Our starting design is a 64-residue helical minibinder, modelled against a patch of helices, strands and loops on its target, COG0720 6-pyruvoyl-tetrahydropterin synthase.

The starting binder: RLAELIRELAAMSPAEQIAFLERIIDEDPDVSPQRRAIGRELLAEKDRDPLFTAEGALKILAYQ

The target: MQTSAIRQIGFDAGHRVHGHESKCATFHGHRYTAEIYCKAIEGALDGLGRVIDFSVIKTKIGAWIDTHWDHAMVVWKNDPDLPHIKACTGFKPVFECDFNPTAENMAAFLLNHVCPSLLTNTGVIVHRIRLWETPNCYVEVDLC

A model of the two together, with the target as the first chain:
Amino acid sequence: MQTSAIRQIGFDAGHRVHGHESKCATFHGHRYTAEIYCKAIEGALDGLGRVIDFSVIKTKIGAWIDTHWDHAMVVWKNDPDLPHIKACTGFKPVFECDFNPTAENMAAFLLNHVCPSLLTNTGVIVHRIRLWETPNCYVEVDLC
Amino acid sequence: RLAELIRELAAMSPAEQIAFLERIIDEDPDVSPQRRAIGRELLAEKDRDPLFTAEGALKILAYQ
């Protein structure tokens, strides 16, 4: 039996998918919800019977999202409009990424880069991300 | 297996950790082509990526 602990983290971000064939090629925003799926690397619960304290996920992963994506524009670093977007940004910097910021690629970035880095020395691994773009639509990426 | 590898990694110097990860990427037959590619990207950007950790890279490479 494997036990996963799941935490939801909501954020508001703007983006566009460069080269998209529809309205999604223009800049727009979503209220995202990221579901962070953790399990213990050795399959053991902690001394209180938990996979991890849910507040650790919020404090580490949630804080990163609050700093870098929440109320920010997420834009591909080679987007031709990036200089104009940076000129219009208020106090929060554009998150310049190495990928076209589809929900799939944003979820993969959380899974492969953010979560492994921020949960070092915790005895847990994030093995799945589900990223909701709307209340009805999500993408799911996992390490399997 | 992953827990053992993490404990081994924690005992290594930073240079030894990088060499260990490179060996896994290049030589471990259990690492999928997709994960090998991700590991190579992580290592290629390690010096400019504030998110890079050796444990994080190992988790991606060795999770089963």

From the binder's first helix, L2 rests on target I41, while A3 touches target E42 and R7 forms a salt bridge with it. From the third helix, R35 hydrogen-bonds to the backbone of target L143, and I38 and L42 meet target N112 and H113. The following loop sets L51 against target W64, F109, V114 and S117, and T53 against target S117 and T120. Binder E55, K59 and I60 in the fourth helix, with Y63 just beyond, complete the interface. All structures and binding effects here are computed estimates that experiments would have to confirm. Every change is made to the binder, and each candidate is compared with the current lead, initially this design.

Does the E55Q candidate retain less affinity than the starting design? Yes, far less is predicted. Binder E55 lies against target T120 and hydrogen-bonds to the backbone of target N121, whereas glutamine leaves the binder without a reliable placement. The two side chains are similar in size, so the carboxylate probably matters.

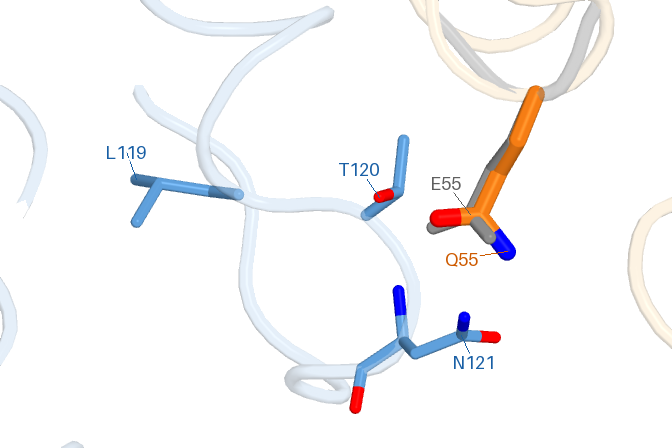
E55Q is overlaid on the earlier pose, with the old side chain gray, the new one orange, and target L119, T120 and N121 blue. Dashes in these pictures mark polar contacts in a single prediction; the description keeps to bonds found in a majority of the models.

Would K59R strengthen the binder's grip? No, the modelled grip weakens greatly. Lysine hydrogen-bonds to the target backbone at L119 and V124 and leans on target I125. With arginine the pose becomes uncertain, perhaps because its broad, flat tip cannot fit where a compact amine does.

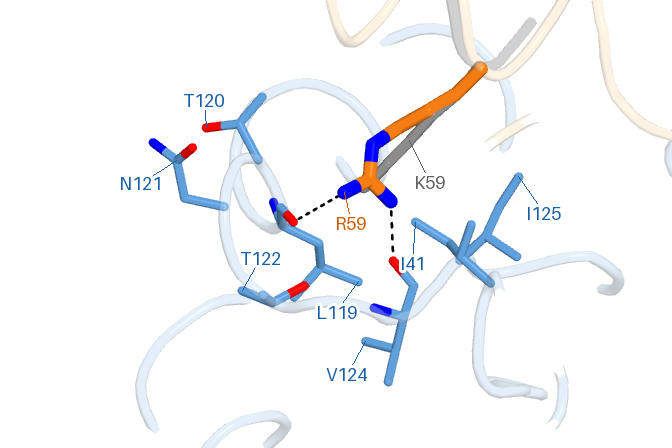
K59R is shown with target L119, V124 and I125.

Does I6F/L42F/L51R bind less well than the current lead? Yes, much less well in the prediction. Binder I6 grazes target I41, L42 meets target H113, and L51 occupies the largely hydrophobic patch around target W64. No dependable pose survives. Putting a charge in that patch could be costly, but we cannot separate the three changes.

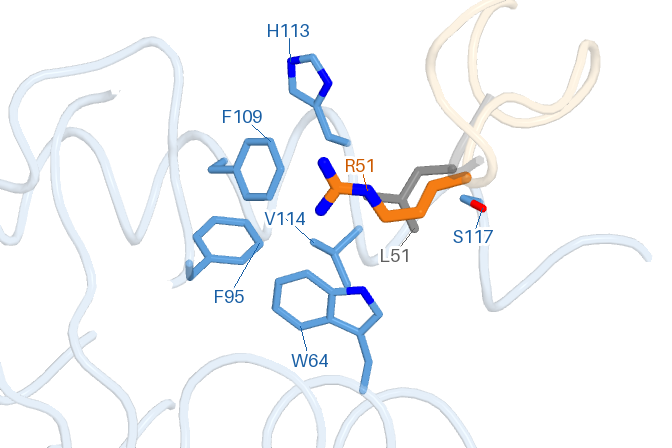
L51R is overlaid on the earlier pose near target W64, F109 and V114.

Does L2F give up affinity? Yes, predicted affinity falls steeply. Leucine makes an aliphatic contact with target I41, while phenylalanine yields no clear binding arrangement. Both are hydrophobic, which suggests that shape counts too.

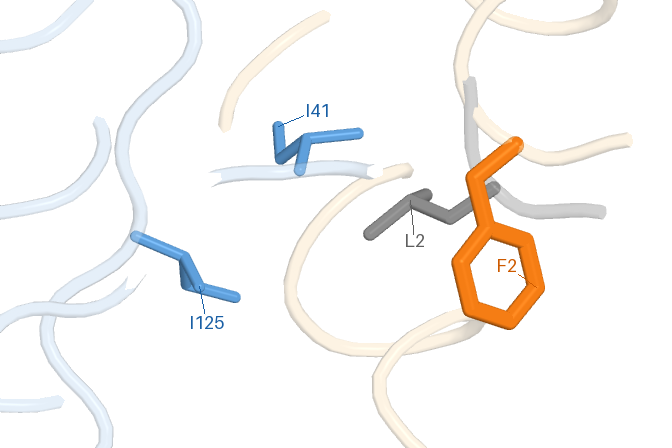
L2F appears beside target I41 and I125.

Would R35Y/L42I/L51F tighten the grip? No, it is expected to loosen greatly. The changes replace a hydrogen-bond donor to target L143 and reshape the leucines facing target H113 and W64. The binder no longer settles convincingly, and any of the three could be responsible.

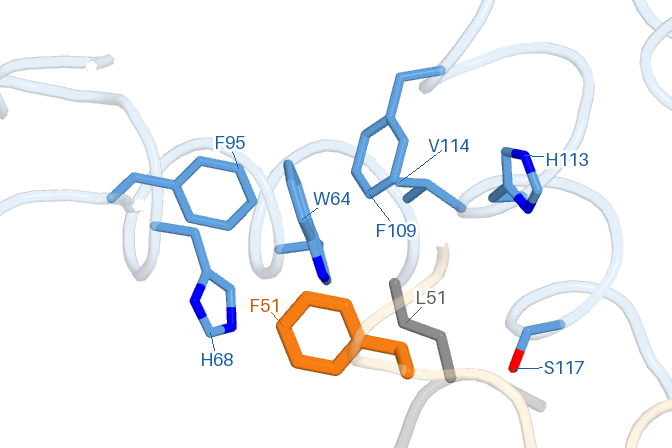
L51F is drawn among target W64, F109, V114 and S117.

Does F52L bind less well? No, it is predicted to bind better, and it becomes the current lead. Phenylalanine has no consistent contact, but leucine packs against target H113. Binder T53 gains hydrogen bonds to target S117 and T120 while losing its packing on the latter, and binder L51 loses its backbone bond to target S117. The smaller side chain may let the loop seat more favorably.

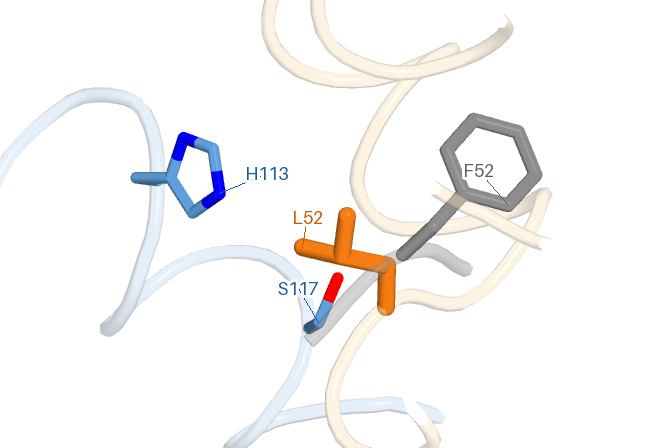
F52L is shown with target H113 and S117.

Does L51M retain less affinity than this new lead? Yes, the computed loss is large. Leucine now touches target V114, S117 and L118, and methionine leaves the complex poorly defined, with no new contacts to tell us why.

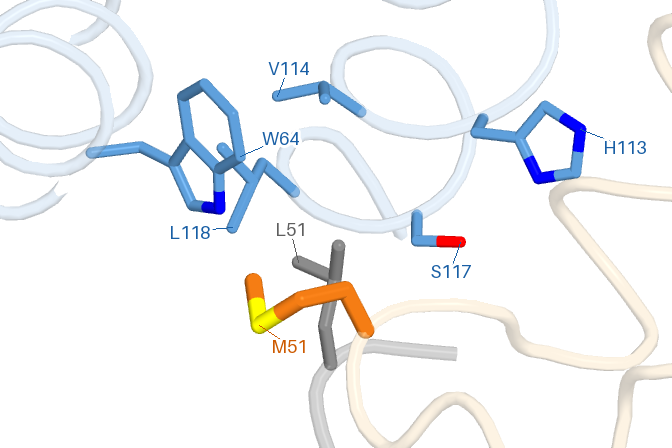
L51M appears with target W64, V114, S117 and L118.

Would D49N strengthen binding? No, predicted binding weakens. Aspartate only brushes target H113, and asparagine makes no lasting contact. Binder L51 also loses its packing on target V114, S117 and L118, so the aspartate may help position the loop.

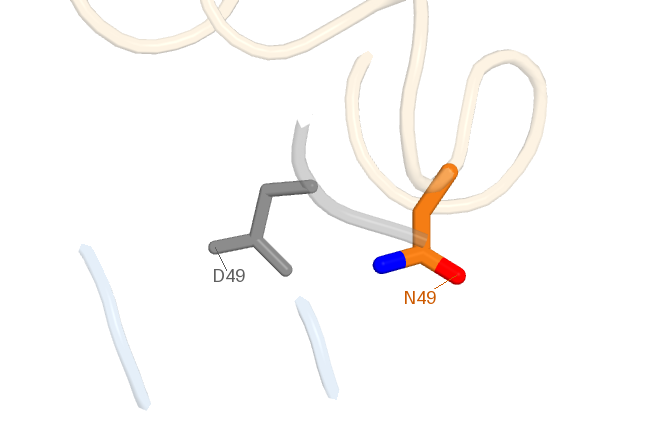
D49N is shown with the old binder overlaid on the new pose and no target residue near enough to draw.

Does A15E bind less well than the current lead? Yes, far less well in the model. Binder A15, in the second helix, has no regular partner on the target, yet glutamate makes the whole placement unreliable. The contacts do not explain this.

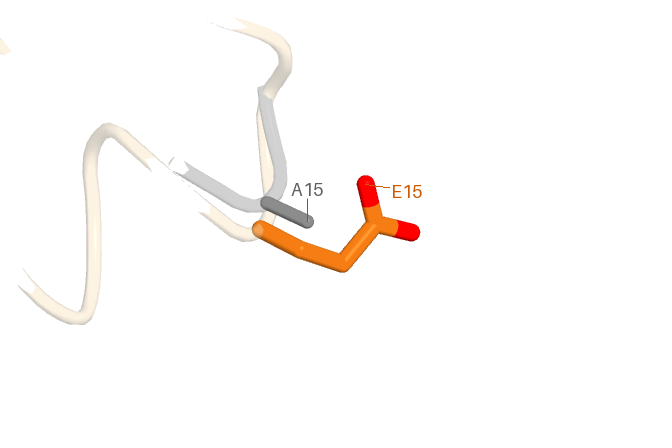
A15E is overlaid on the earlier pose, with no target residue near enough to draw.

Does A3F/D49W/I60L hold less affinity? Yes, much less is predicted. Large aromatics replace small residues beside target E42 and H113, and the isoleucine lying on target N112 and P116 gives way to a differently branched side chain. No trustworthy pose emerges. Crowding is plausible, though we cannot blame any single change.

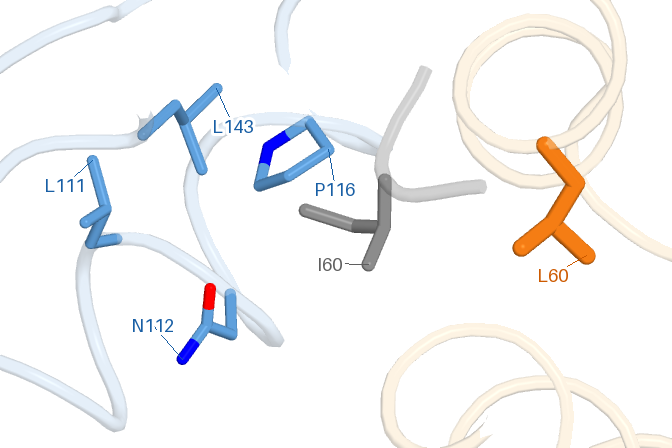
I60L is overlaid on the earlier pose beside target L111, N112, P116 and L143.

Would E41D strengthen the grip? Yes, modelled binding improves, and the change joins F52L in the current lead. Neither acid touches the target steadily. Elsewhere, binder T53 regains its packing on target T120 and binder K59 adds a hydrogen bond to the backbone of target P116, while binder L51 leaves target V114 and S117. The benefit therefore seems indirect.

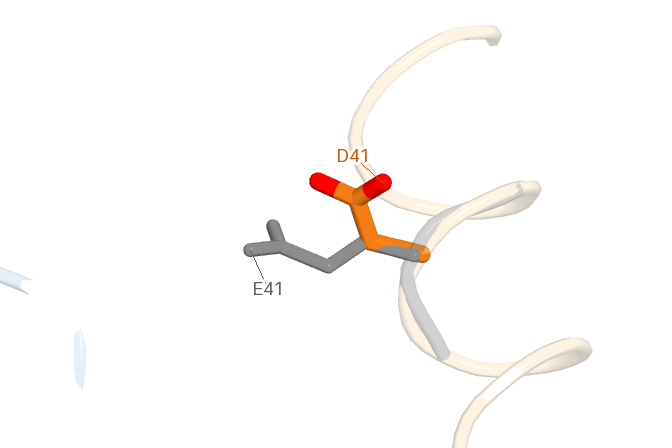
E41D is shown with no target residue close enough to include.

Does L51M, made on this lead, bind less well? Yes, predicted binding is far poorer. Leucine here packs only on target L118. Methionine keeps that contact, reaches target W64 and V114, and makes a backbone hydrogen bond to target S117, while binder Y63 picks up target H127. However, binder K59 loses its bond to target P116, which may contribute. Added contacts alone do not guarantee improvement.

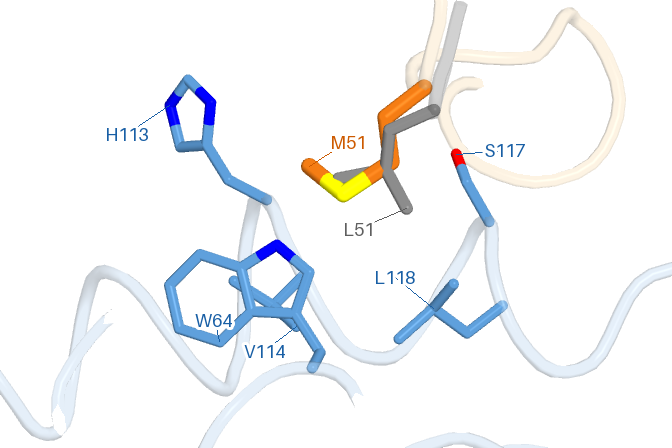
L51M is drawn against target W64, V114, S117 and L118.

Does D49N retain less affinity with E41D in place? Yes, the computed drop is large. Binder D49 now hydrogen-bonds to target H113, and asparagine loses that contact, perhaps because a neutral amide is a weaker acceptor. The bonds from binder T53 to target T120 and binder K59 to target P116 also go. Gains between binder L51 and target S117, and binder Y63 and target H127, do not compensate.

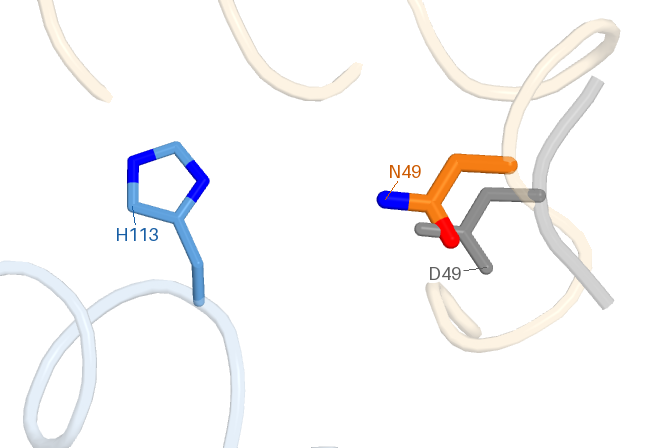
D49N appears beside target H113.

Would R36K/L51M/L52Y strengthen the binder's hold? Yes, predicted binding improves, and all three changes enter the current lead. Binder position 36 has no stable contact before or after. M51 reaches target W64 as well as L118, while Y52 only skims target H113 and S117, giving up leucine's packing on the histidine. Binder D41 now packs there, and binder T53 loses one hydrogen bond to target S117 but keeps its backbone bond. Since L51M alone does badly on the same lead, its effect appears to depend on its companions.

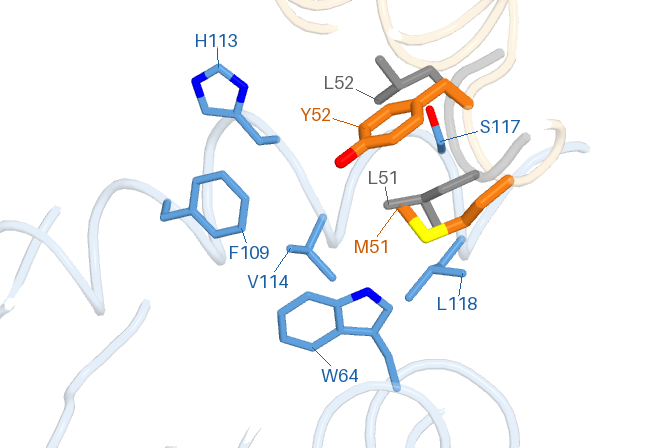
L51M/L52Y is shown with target W64, H113, S117 and L118.

Does L2N bind less well than the current lead? Yes, it is expected to bind far less well. Leucine's contact with target I41 gives way to an uncertain pose, plausibly because a short polar amide is a poor partner for isoleucine.

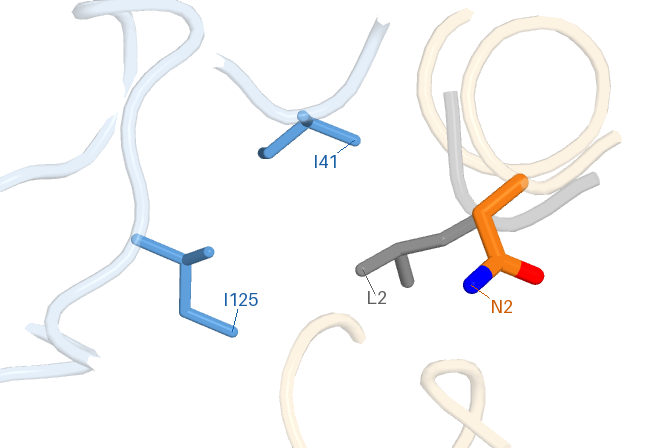
L2N is overlaid on the earlier pose near target I41 and I125.

Does I6L/E55D/Y63N retain less affinity? Yes, far less by computation, and the binder has no convincing placement. In the lead, I6 brushes target I41, E55 reaches target T120 and N121, and Y63 lies across target K39, I125, L143 and C144, hydrogen-bonding to the lysine. Losing the ring or shortening the acid could each hurt, but neither effect is isolated.

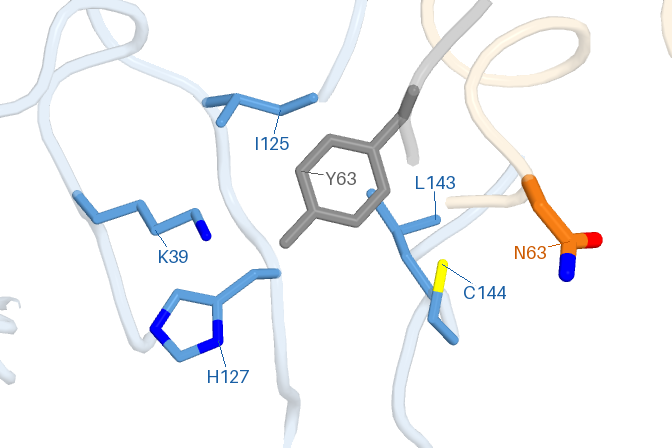
Y63N is overlaid on the earlier pose among target K39, I125, H127, L143 and C144.

The best design overall thus carries R36K/E41D/L51M/F52Y relative to the start. It is predicted to bind far better, with a confidently modelled interface.

Its sequence: RLAELIRELAAMSPAEQIAFLERIIDEDPDVSPQRKAIGRDLLAEKDRDPMYTAEGALKILAYQ

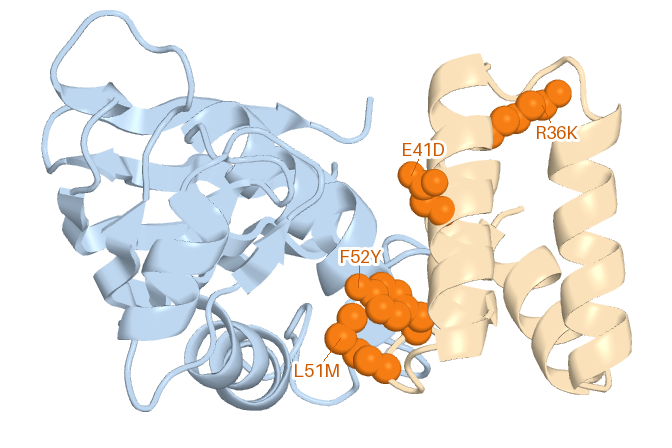
The final complex shows the target in pale blue and the binder in pale orange, with side chains that differ from the start as orange spheres.

What, then, does this target want? The predictions favor leucine at binder position 2 against target I41, glutamate at 55 beside target T120 and N121, and lysine at 59 to donate hydrogen bonds to the target backbone. They also favor aspartate at binder position 49, near target H113, and a loop that lets binder T53 bond to target S117 and T120. Aspartate is preferred to glutamate at binder position 41, while methionine at 51, on target W64 and L118, is favored only in the candidate that also carries K36 and Y52.

The best model also keeps the binder's charged R7 and R35, aliphatic A3, I38, L42 and I60, and aromatic Y63 at the interface, though none is tested alone. On the binder, the predictions argue against phenylalanine or asparagine at 2, glutamate at 15, amides at 49 and 55, and arginine at 59, however conservative some of those changes look.